A lone lysine stands on a strand of the target protein TreP, in a site otherwise made of leucines, glutamates, a tyrosine and short, glycine-bearing loops. The binder is a nanobody of 120 residues, numbered sequentially rather than by an antibody scheme.

TreP sequence: MKFIKTIENLLTKAEQKGQAILNGRMNLGWGIFSDLQEKYAIEIDGNKLVMRHWGTQTIEIDLGMKEIVSYYGESNSDRDSLNTLVYCLGIAPNFRYLPSKDLFIYEN

Starting nanobody: DVQLVESGGGLVQPGGSLRLSCAASGDISDFNVMGWYRQAPGKQRELVATIYRAGFKTYADSVKGRFTISRDNAKNTVYLQMNSLRPEDTAVYYCNARSIDSSYTLYNYWGQGTLVTVSS

Predicted starting complex, target first:
């Protein structure tokens, strides 16, 4: 899984402190990058885990049931980060992104 | 093929302590996550504590600060240290393990359970 180290670090911090944020700069094209901003965030409150990518919530997980409550993605980065997250949580990494069909799905 | 065997349950007074053990027949470093669940009579099974391969741990709100999950990879064993026990902790405690193989198939394993009774 591509993002294992990054996701594990975020999970550890979020469990300890309620949230964890990794900052980054968005590629705006033409060699231009955004100011430093939140790239990934994980928040844990009781059994509720959420992750954000560039400020957009991409997943909610029930840690007690080990179930995906909701998800949203629109990129390969979203597929890869969500699959890495659920793999780390013992949930099958079955997110797929099919841009030709405008589809982002969890297959199960 | 994988077996999980719990031990360490028993009768204890409120405020007491117990340590549960879960011995695995396989290498526990191969599991993505291991954890403890409990089920009281007439209630649904609920998550108590989880330990992930990376060592990160989570707890149900009802047990935070009182229970500690840990593991010993050399002994292929996961532990639940239960302190400050209350009557509402009375339940059968089950060990659980999940692994995801190279084909991304999820395997979910359960032990037989060990009874914890907290009563004065």
């Amino acid at each position: 899984m591509k993002f294992i180290k990054t996701i594990e670090n975020l999970l550890t911090k979020a469990e300890q402190k309620g949230q964890a944020i990794l900052n980054g700069r968005m590629n705006l094209g033409w060699g231009i990058f955004s100011d430093l901003q939140e790239k990934y965030a994980i928040e844990i409150d009781g059994n509720k885990l959420v992750m954000r990518h560039w400020g957009t919530q991409t997943i909610e997980i029930d840690l007690g049931m080990k179930e995906i409550v909701s998800y949203y993605g629109e990129s390969n980065s979203d597929r890869d980060s969500l699959n890495t997250l659920v793999y780390c949580l013992g949930i099958a990494p079955n997110f797929r992104y099919l841009p030709s069909k405008d589809l982002f799905i969890y297959e199960n | 093929d994988v077996q999980l065997v719990e031990s360490g349950g028993g009768l204890v007074q409120p405020g007491g302590s117990l340590r549960l053990s879960c011995a695995a027949s396989g290498d526990i470093s191969d599991f993505n996550v291991m954890g403890w669940y409990r089920q009281a009579p007439g209630k649904q099974r609920e998550l108590v504590a989880t330990i992930y391969r990376a060592g990160f741990k989570t707890y149900a709100d009802s047990v935070k600060g009182r229970f500690t999950i840990s593991r010993d990879n050399a002994k292929n064993t996961v532990y639940l240290q239960m302190n400050s026990l209350r009557p509402e902790d009375t339940a059968v405690y089950y060990c659980n393990a999940r692994s995801i193989d190279s084909s991304y198939t999820l395997y979910n394993y359960w032990g037989q359970g060990t009874l914890v009774t907290v009563s004065s």

Every structure and outcome here is computed, and none comes from an experiment. Each design makes one change to the template, the best nanobody so far, and is compared with it.

Changing phenylalanine 56 to serine, in CDR2, sends computed binding far down. The phenylalanine rests against Leu11 and Glu15 on a TreP helix, whereas the serine design has no reliable placement on the target. A small polar side chain probably leaves too much of that surface uncovered.

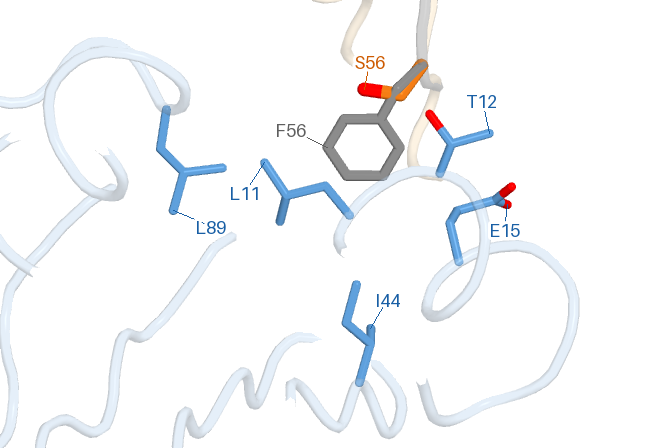
Phenylalanine 56 to serine, overlaid on the template's pose near TreP Leu11 and Glu15, with the old side chain gray, the new one orange and target residues blue. In every panel, a dashed line is a polar contact in that particular model; some don't hold up in repeat predictions, and the text doesn't count them.

With tyrosine 104 to phenylalanine in CDR3, predicted affinity is about the same. Either ring lies against the target's Met1 and Pro93, so the hydroxyl appears to add little. The template keeps its tyrosine.

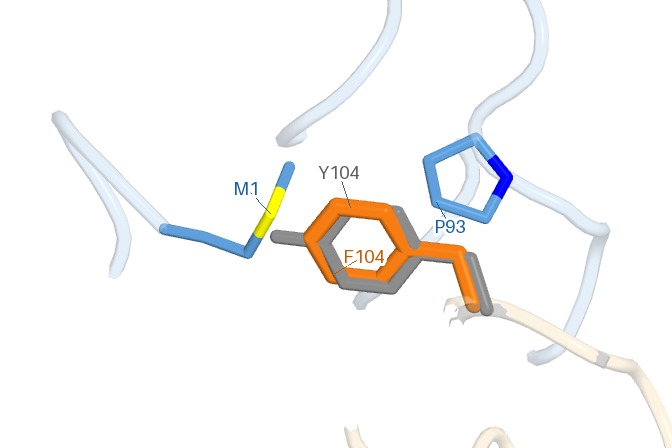
Tyrosine 104 to phenylalanine, beside TreP Met1 and Pro93.

Alanine 54 to isoleucine, in CDR2, leaves computed binding essentially level. Alanine touches TreP Glu8, and the longer isoleucine reaches Leu11 as well, while the binder's Asn32 settles against the target's Tyr87. There is room for a larger side chain but no evident reward, and alanine stays.

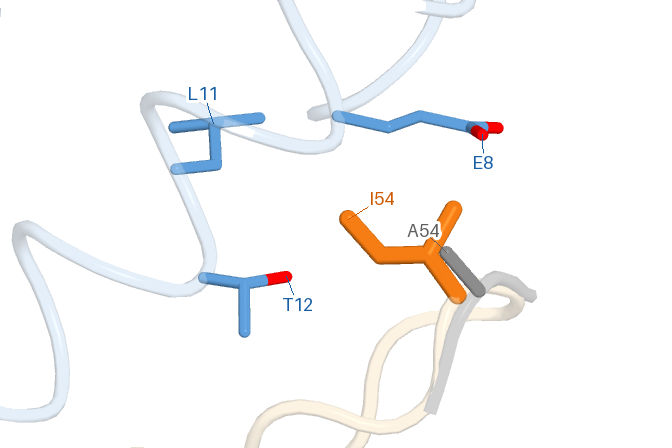
Alanine 54 to isoleucine, with TreP Glu8, Leu11 and Thr12.

Predicted affinity is far lower for tyrosine 52 to glutamate. This CDR2 tyrosine sits against the target's Leu89, and with glutamate the complex can no longer be modelled with confidence. Trading a broad ring for a carboxylate likely removes packing and puts a charge where it would be poorly solvated.

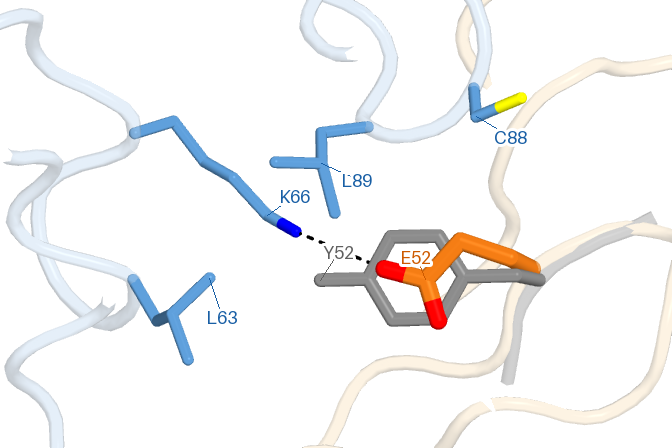
Tyrosine 52 to glutamate, near TreP Leu63, Lys66, Cys88 and Leu89.

Next door, arginine 53 to aspartate makes computed binding drop sharply. Arginine hydrogen-bonds to TreP Tyr87, while the aspartate design finds no dependable binding position. Aspartate is much shorter and reverses the charge, which may be unwelcome with the target's Glu8 close by.

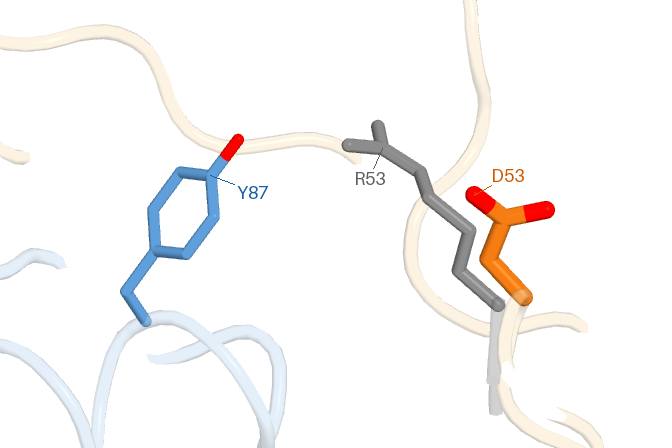
Arginine 53 to aspartate, superimposed on the template's pose by TreP Tyr87.

In CDR1, valine 33 to arginine gives a much lower predicted affinity. Valine lies against the target's Lys66, and the arginine design yields no trustworthy arrangement of the two proteins. Crowding, repulsion between two positive side chains, or both could be responsible.

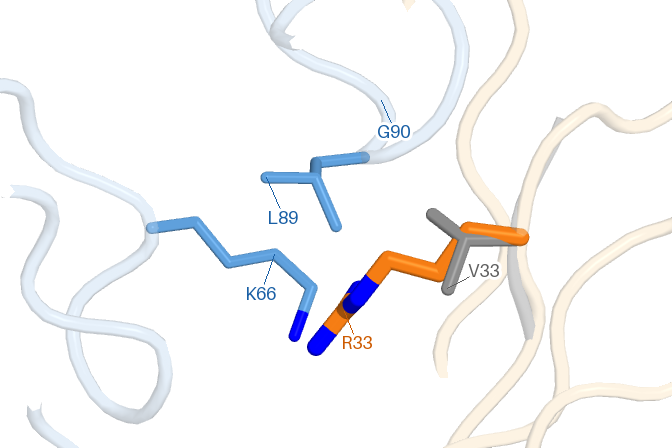
Valine 33 to arginine, placed on the template's pose near TreP Lys66, Leu89 and Gly90.

For phenylalanine 56 to tyrosine, computed binding goes down steeply. The new ring still meets TreP Leu11 but loses the contact with Glu15. The only chemical difference is a hydroxyl, which suggests that this spot has little tolerance for extra length or polarity at the tip of the ring.

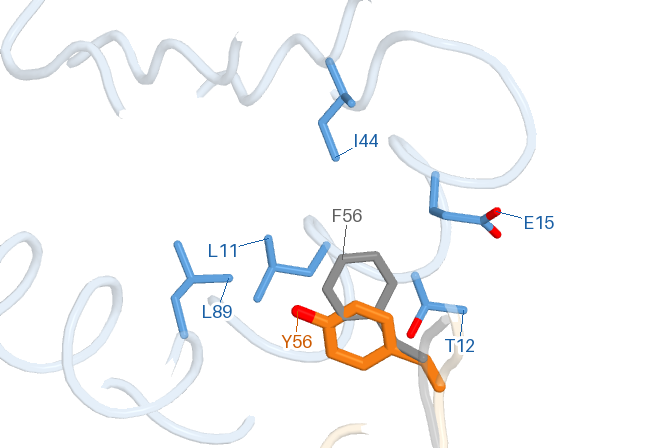
Phenylalanine 56 to tyrosine, with TreP Leu11, Glu15, Ile44 and Leu89.

Threonine 58 to tyrosine, in CDR2, makes computed binding go up. Threonine only grazes the target's Glu15, whereas tyrosine hydrogen-bonds to Asn47 and lies across Asn47, Leu63 and Gly64. Covering these TreP loops plausibly supplies the gain, since a glycine lets a flat ring approach the backbone closely.

The surroundings shift too. The backbone of the binder's Lys57 forms a hydrogen bond to TreP Glu15, and the binder's Asn32 leans on TreP Tyr87. The target's Lys66 loses its contact with the binder's Val33 and now lies close to the binder's like-charged Arg98. This design becomes the template.

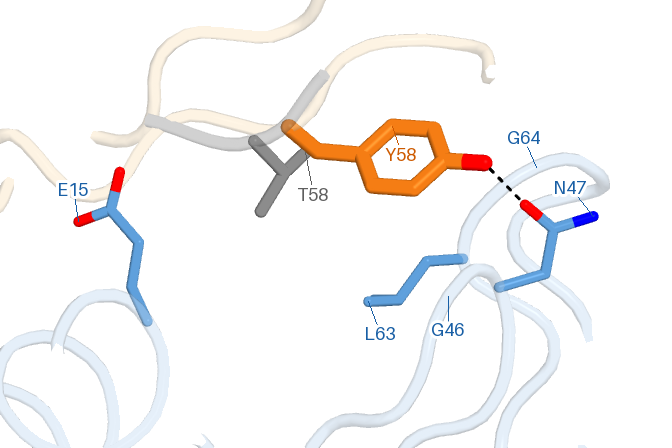
Threonine 58 to tyrosine, among TreP Glu15, Asn47, Leu63 and Gly64.

Predicted affinity is lower with tyrosine 52 to phenylalanine. The ring still packs against the target's Leu89. The binder's Thr50 picks up a hydrogen bond to TreP Lys66, and the binder's Arg98 is no longer so near that lysine. These shifts look harmless or helpful, so the contacts do not explain the decline, although the hydroxyl seems to matter.

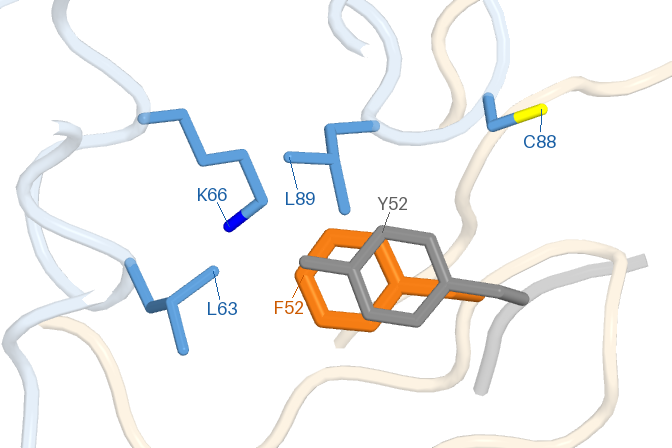
Tyrosine 52 to phenylalanine, with TreP Leu63, Lys66, Cys88 and Leu89.

Tyrosine 58 to serine brings computed binding down. Serine makes no lasting contact with TreP, giving up Asn47, Leu63 and Gly64, and the backbone bond from the binder's Lys57 to the target's Glu15 disappears. The binder's Val33 returns to TreP Lys66, and its Ile100 takes over from Leu106 against TreP Ile91. A hydroxyl on so short a side chain apparently cannot stand in for the tyrosine.

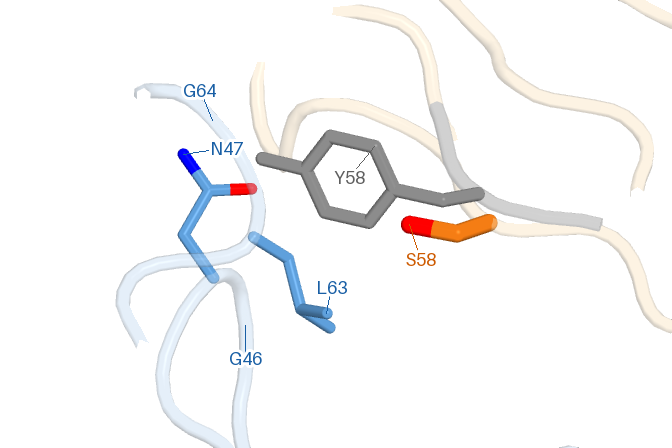
Tyrosine 58 to serine, facing TreP Gly46, Asn47, Leu63 and Gly64.

After tyrosine 52 to methionine, predicted affinity is far lower. Methionine keeps the contact with TreP Leu89 and adds Cys88, but several hydrogen bonds rearrange. Those from the binder's Tyr37 to the target's Lys66 and from its Lys57 to the target's Glu15 are lost. The binder's Asn32 switches from the backbone of TreP Tyr87 to its side chain, and Tyr58 gains a bond to the backbone of TreP Gly46. The rigid tyrosine may hold its neighbours in register in a way a flexible chain cannot.

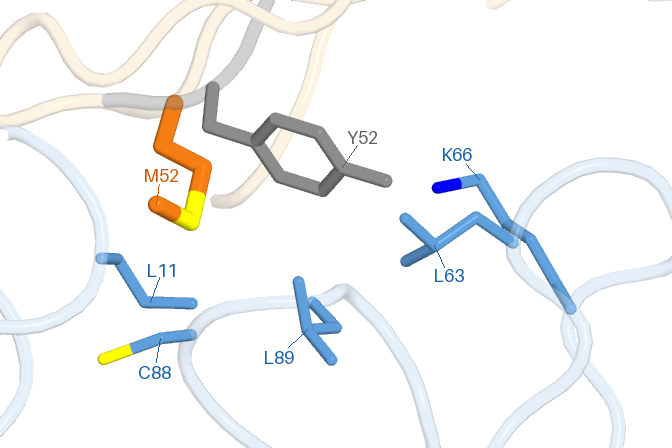
Tyrosine 52 to methionine, with TreP Leu11, Lys66, Cys88 and Leu89.

Computed binding hardly moves with tyrosine 58 to valine. Valine merely brushes the target's Gly46, Asn47 and Leu63, but other binder residues adjust: Tyr37 bonds to the backbone of TreP Gly64, Thr50 bonds to TreP Lys66, and Val33 touches that lysine while Arg98 draws away from it. These gains may offset the lost ring and a little lost packing elsewhere. An aromatic is thus not the only workable choice here, though the template retains it.

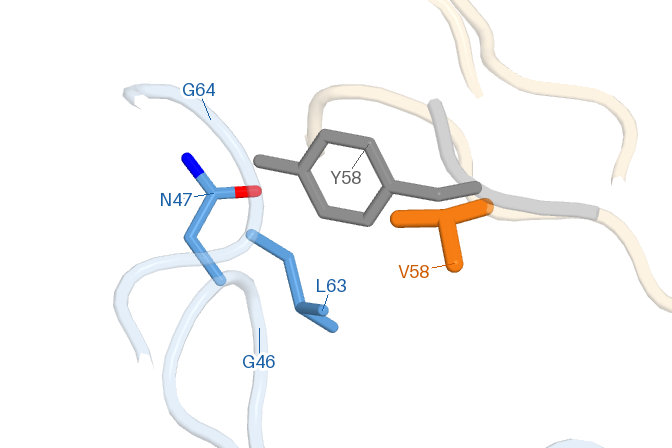
Tyrosine 58 to valine, next to TreP Gly46, Asn47, Leu63 and Gly64.

Phenylalanine 56 to lysine takes predicted affinity much lower. In the current template the ring touches TreP Ile44 and Leu89 as well as Leu11 and Glu15, and with lysine no convincing complex emerges. Although the target's Glu15 might seem to invite a positive partner, the pocket is mostly hydrophobic, and burying a charge there is probably too costly.

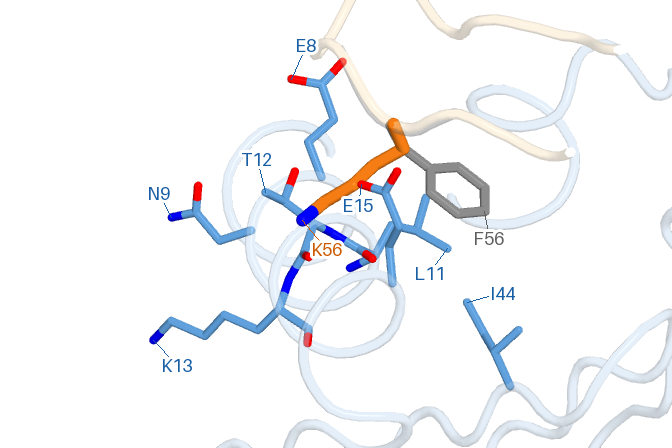
Phenylalanine 56 to lysine, overlaid on the template's pose by TreP Glu8, Leu11, Glu15 and Ile44.

Computed binding also goes down for phenylalanine 56 to isoleucine. The new side chain only skims the target's Glu8, Leu11 and Thr12, instead of filling the pocket. The binder's Lys57 loses its bond to TreP Glu15, and its Tyr58 slips off TreP Asn47 and Gly64, despite new bonds to the target's backbone from Tyr37 and Tyr58. Being hydrophobic seems insufficient, as isoleucine is shorter and branches close to the backbone.

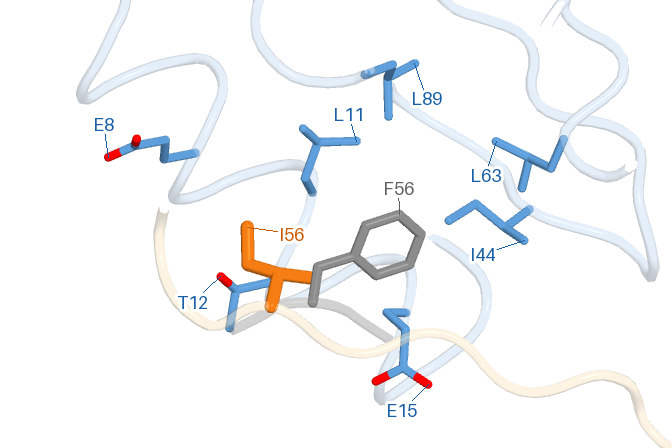
Phenylalanine 56 to isoleucine, with TreP Glu8, Leu11, Thr12 and Ile44.

In CDR3, arginine 98 to glutamine results in a lower predicted affinity. Arginine lies along the target's Lys66 and Gly90 and hydrogen-bonds to the Gly90 backbone. Glutamine replaces the like-charge pairing with a hydrogen bond to Lys66, but gives up Gly90. The binder's Tyr37 also loses its bond to that lysine, and its Leu106 leaves TreP Ala92. Arginine's reach to the loop appears to be worth more than the repulsion costs.

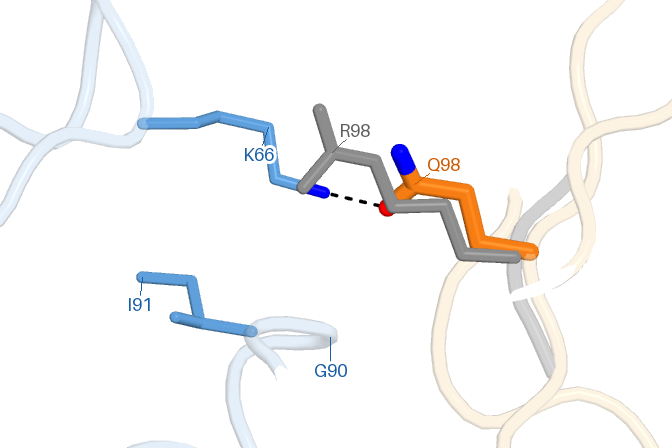
Arginine 98 to glutamine, beside TreP Lys66, Gly90 and Ile91.

Leucine 106 to proline, also in CDR3, makes no real difference to computed binding. Leucine covers the target's Ile91 and Ala92. Proline keeps only Ala92, but the binder's Ile100 picks up Ile91, which may compensate. Leucine remains in the template.

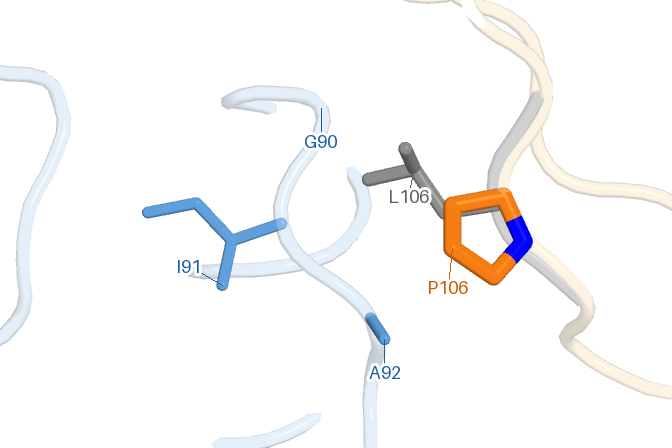
Leucine 106 to proline, with TreP Gly90, Ile91 and Ala92.

With arginine 53 to histidine, computed binding goes down. In this template arginine has only glancing contact with TreP Glu8 and Tyr87, and histidine has no consistent contact at all. The binder's Leu106 also lets go of the target's Ala92, while its Ile100 gains TreP Ile91. Such light contacts explain little, but the results with histidine and aspartate both fit a preference for a long, positive side chain.

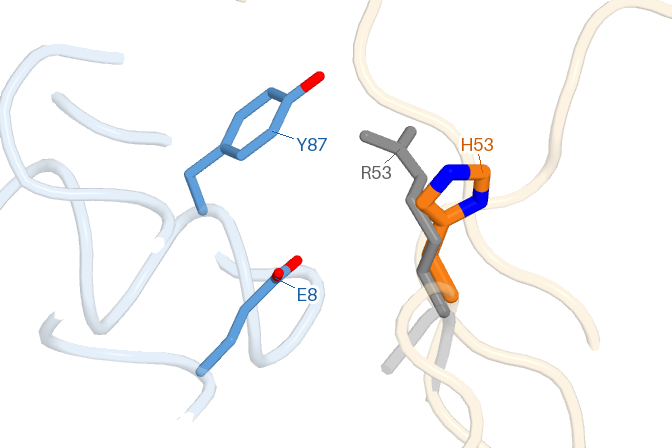
Arginine 53 to histidine, near TreP Glu8 and Tyr87.

Predicted affinity is higher for phenylalanine 56 to methionine. Methionine holds on to the target's Leu11 and Glu15, though it does not pack on Ile44 and Leu89 as the ring does, so added contact does not account for the improvement. A long, unbranched, nonpolar chain may simply adapt to the helix with less strain, offering a fit that serine, tyrosine, lysine and isoleucine each miss. The change is kept.

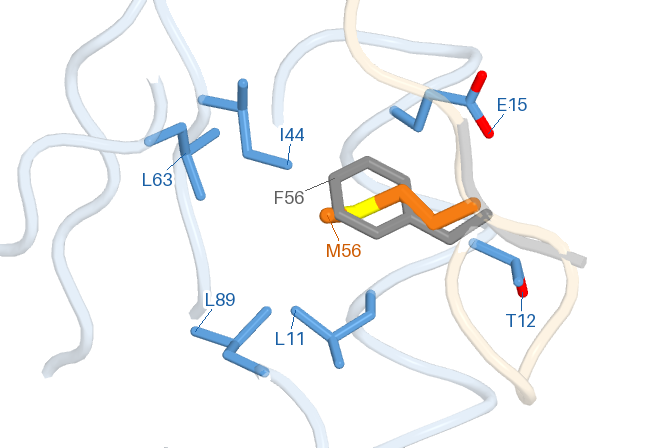
Phenylalanine 56 to methionine, with TreP Leu11, Glu15, Ile44 and Leu89.

That design is the best overall, carrying threonine 58 to tyrosine and phenylalanine 56 to methionine. Its predicted affinity is far higher than that of the starting nanobody, and its interface is modelled with confidence.

Final nanobody: DVQLVESGGGLVQPGGSLRLSCAASGDISDFNVMGWYRQAPGKQRELVATIYRAGMKYYADSVKGRFTISRDNAKNTVYLQMNSLRPEDTAVYYCNARSIDSSYTLYNYWGQGTLVTVSS

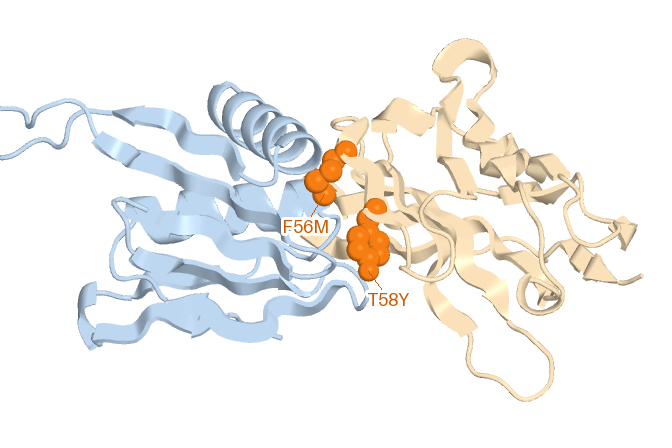
The whole final complex, with TreP pale blue, the nanobody pale orange, and the changed side chains, Met56 and Tyr58, as orange spheres.

Against TreP, the predictions favor an interface carried largely by CDR2. Binder position 56 wants a nonpolar side chain long enough to lie against the target's Leu11 and Glu15, with methionine best and phenylalanine next. Position 52 wants tyrosine against TreP Leu89, and even phenylalanine falls short. Position 53 prefers arginine near TreP Tyr87. At position 58, tyrosine covers the target's Asn47, Leu63 and Gly64, and valine does about as well, while threonine and serine do less well.

Outside CDR2, the predictions favor arginine at binder position 98, reaching the backbone of TreP Gly90 despite the nearby lysine. The binder's Asn32 and Tyr37 hydrogen-bond to the target's Tyr87 and Lys66 respectively, and its Ile100 covers the stretch from Tyr87 to Pro93, though none of these three is itself varied. Binder positions 54, 104 and 106 each tolerate the one substitution tried.

The changes to avoid, by these predictions, are a polar, charged or beta-branched side chain at binder position 56, loss of the tyrosine at 52, a shorter or acidic residue at 53, glutamine at 98, and a bulky positive side chain at 33, facing the target's Lys66.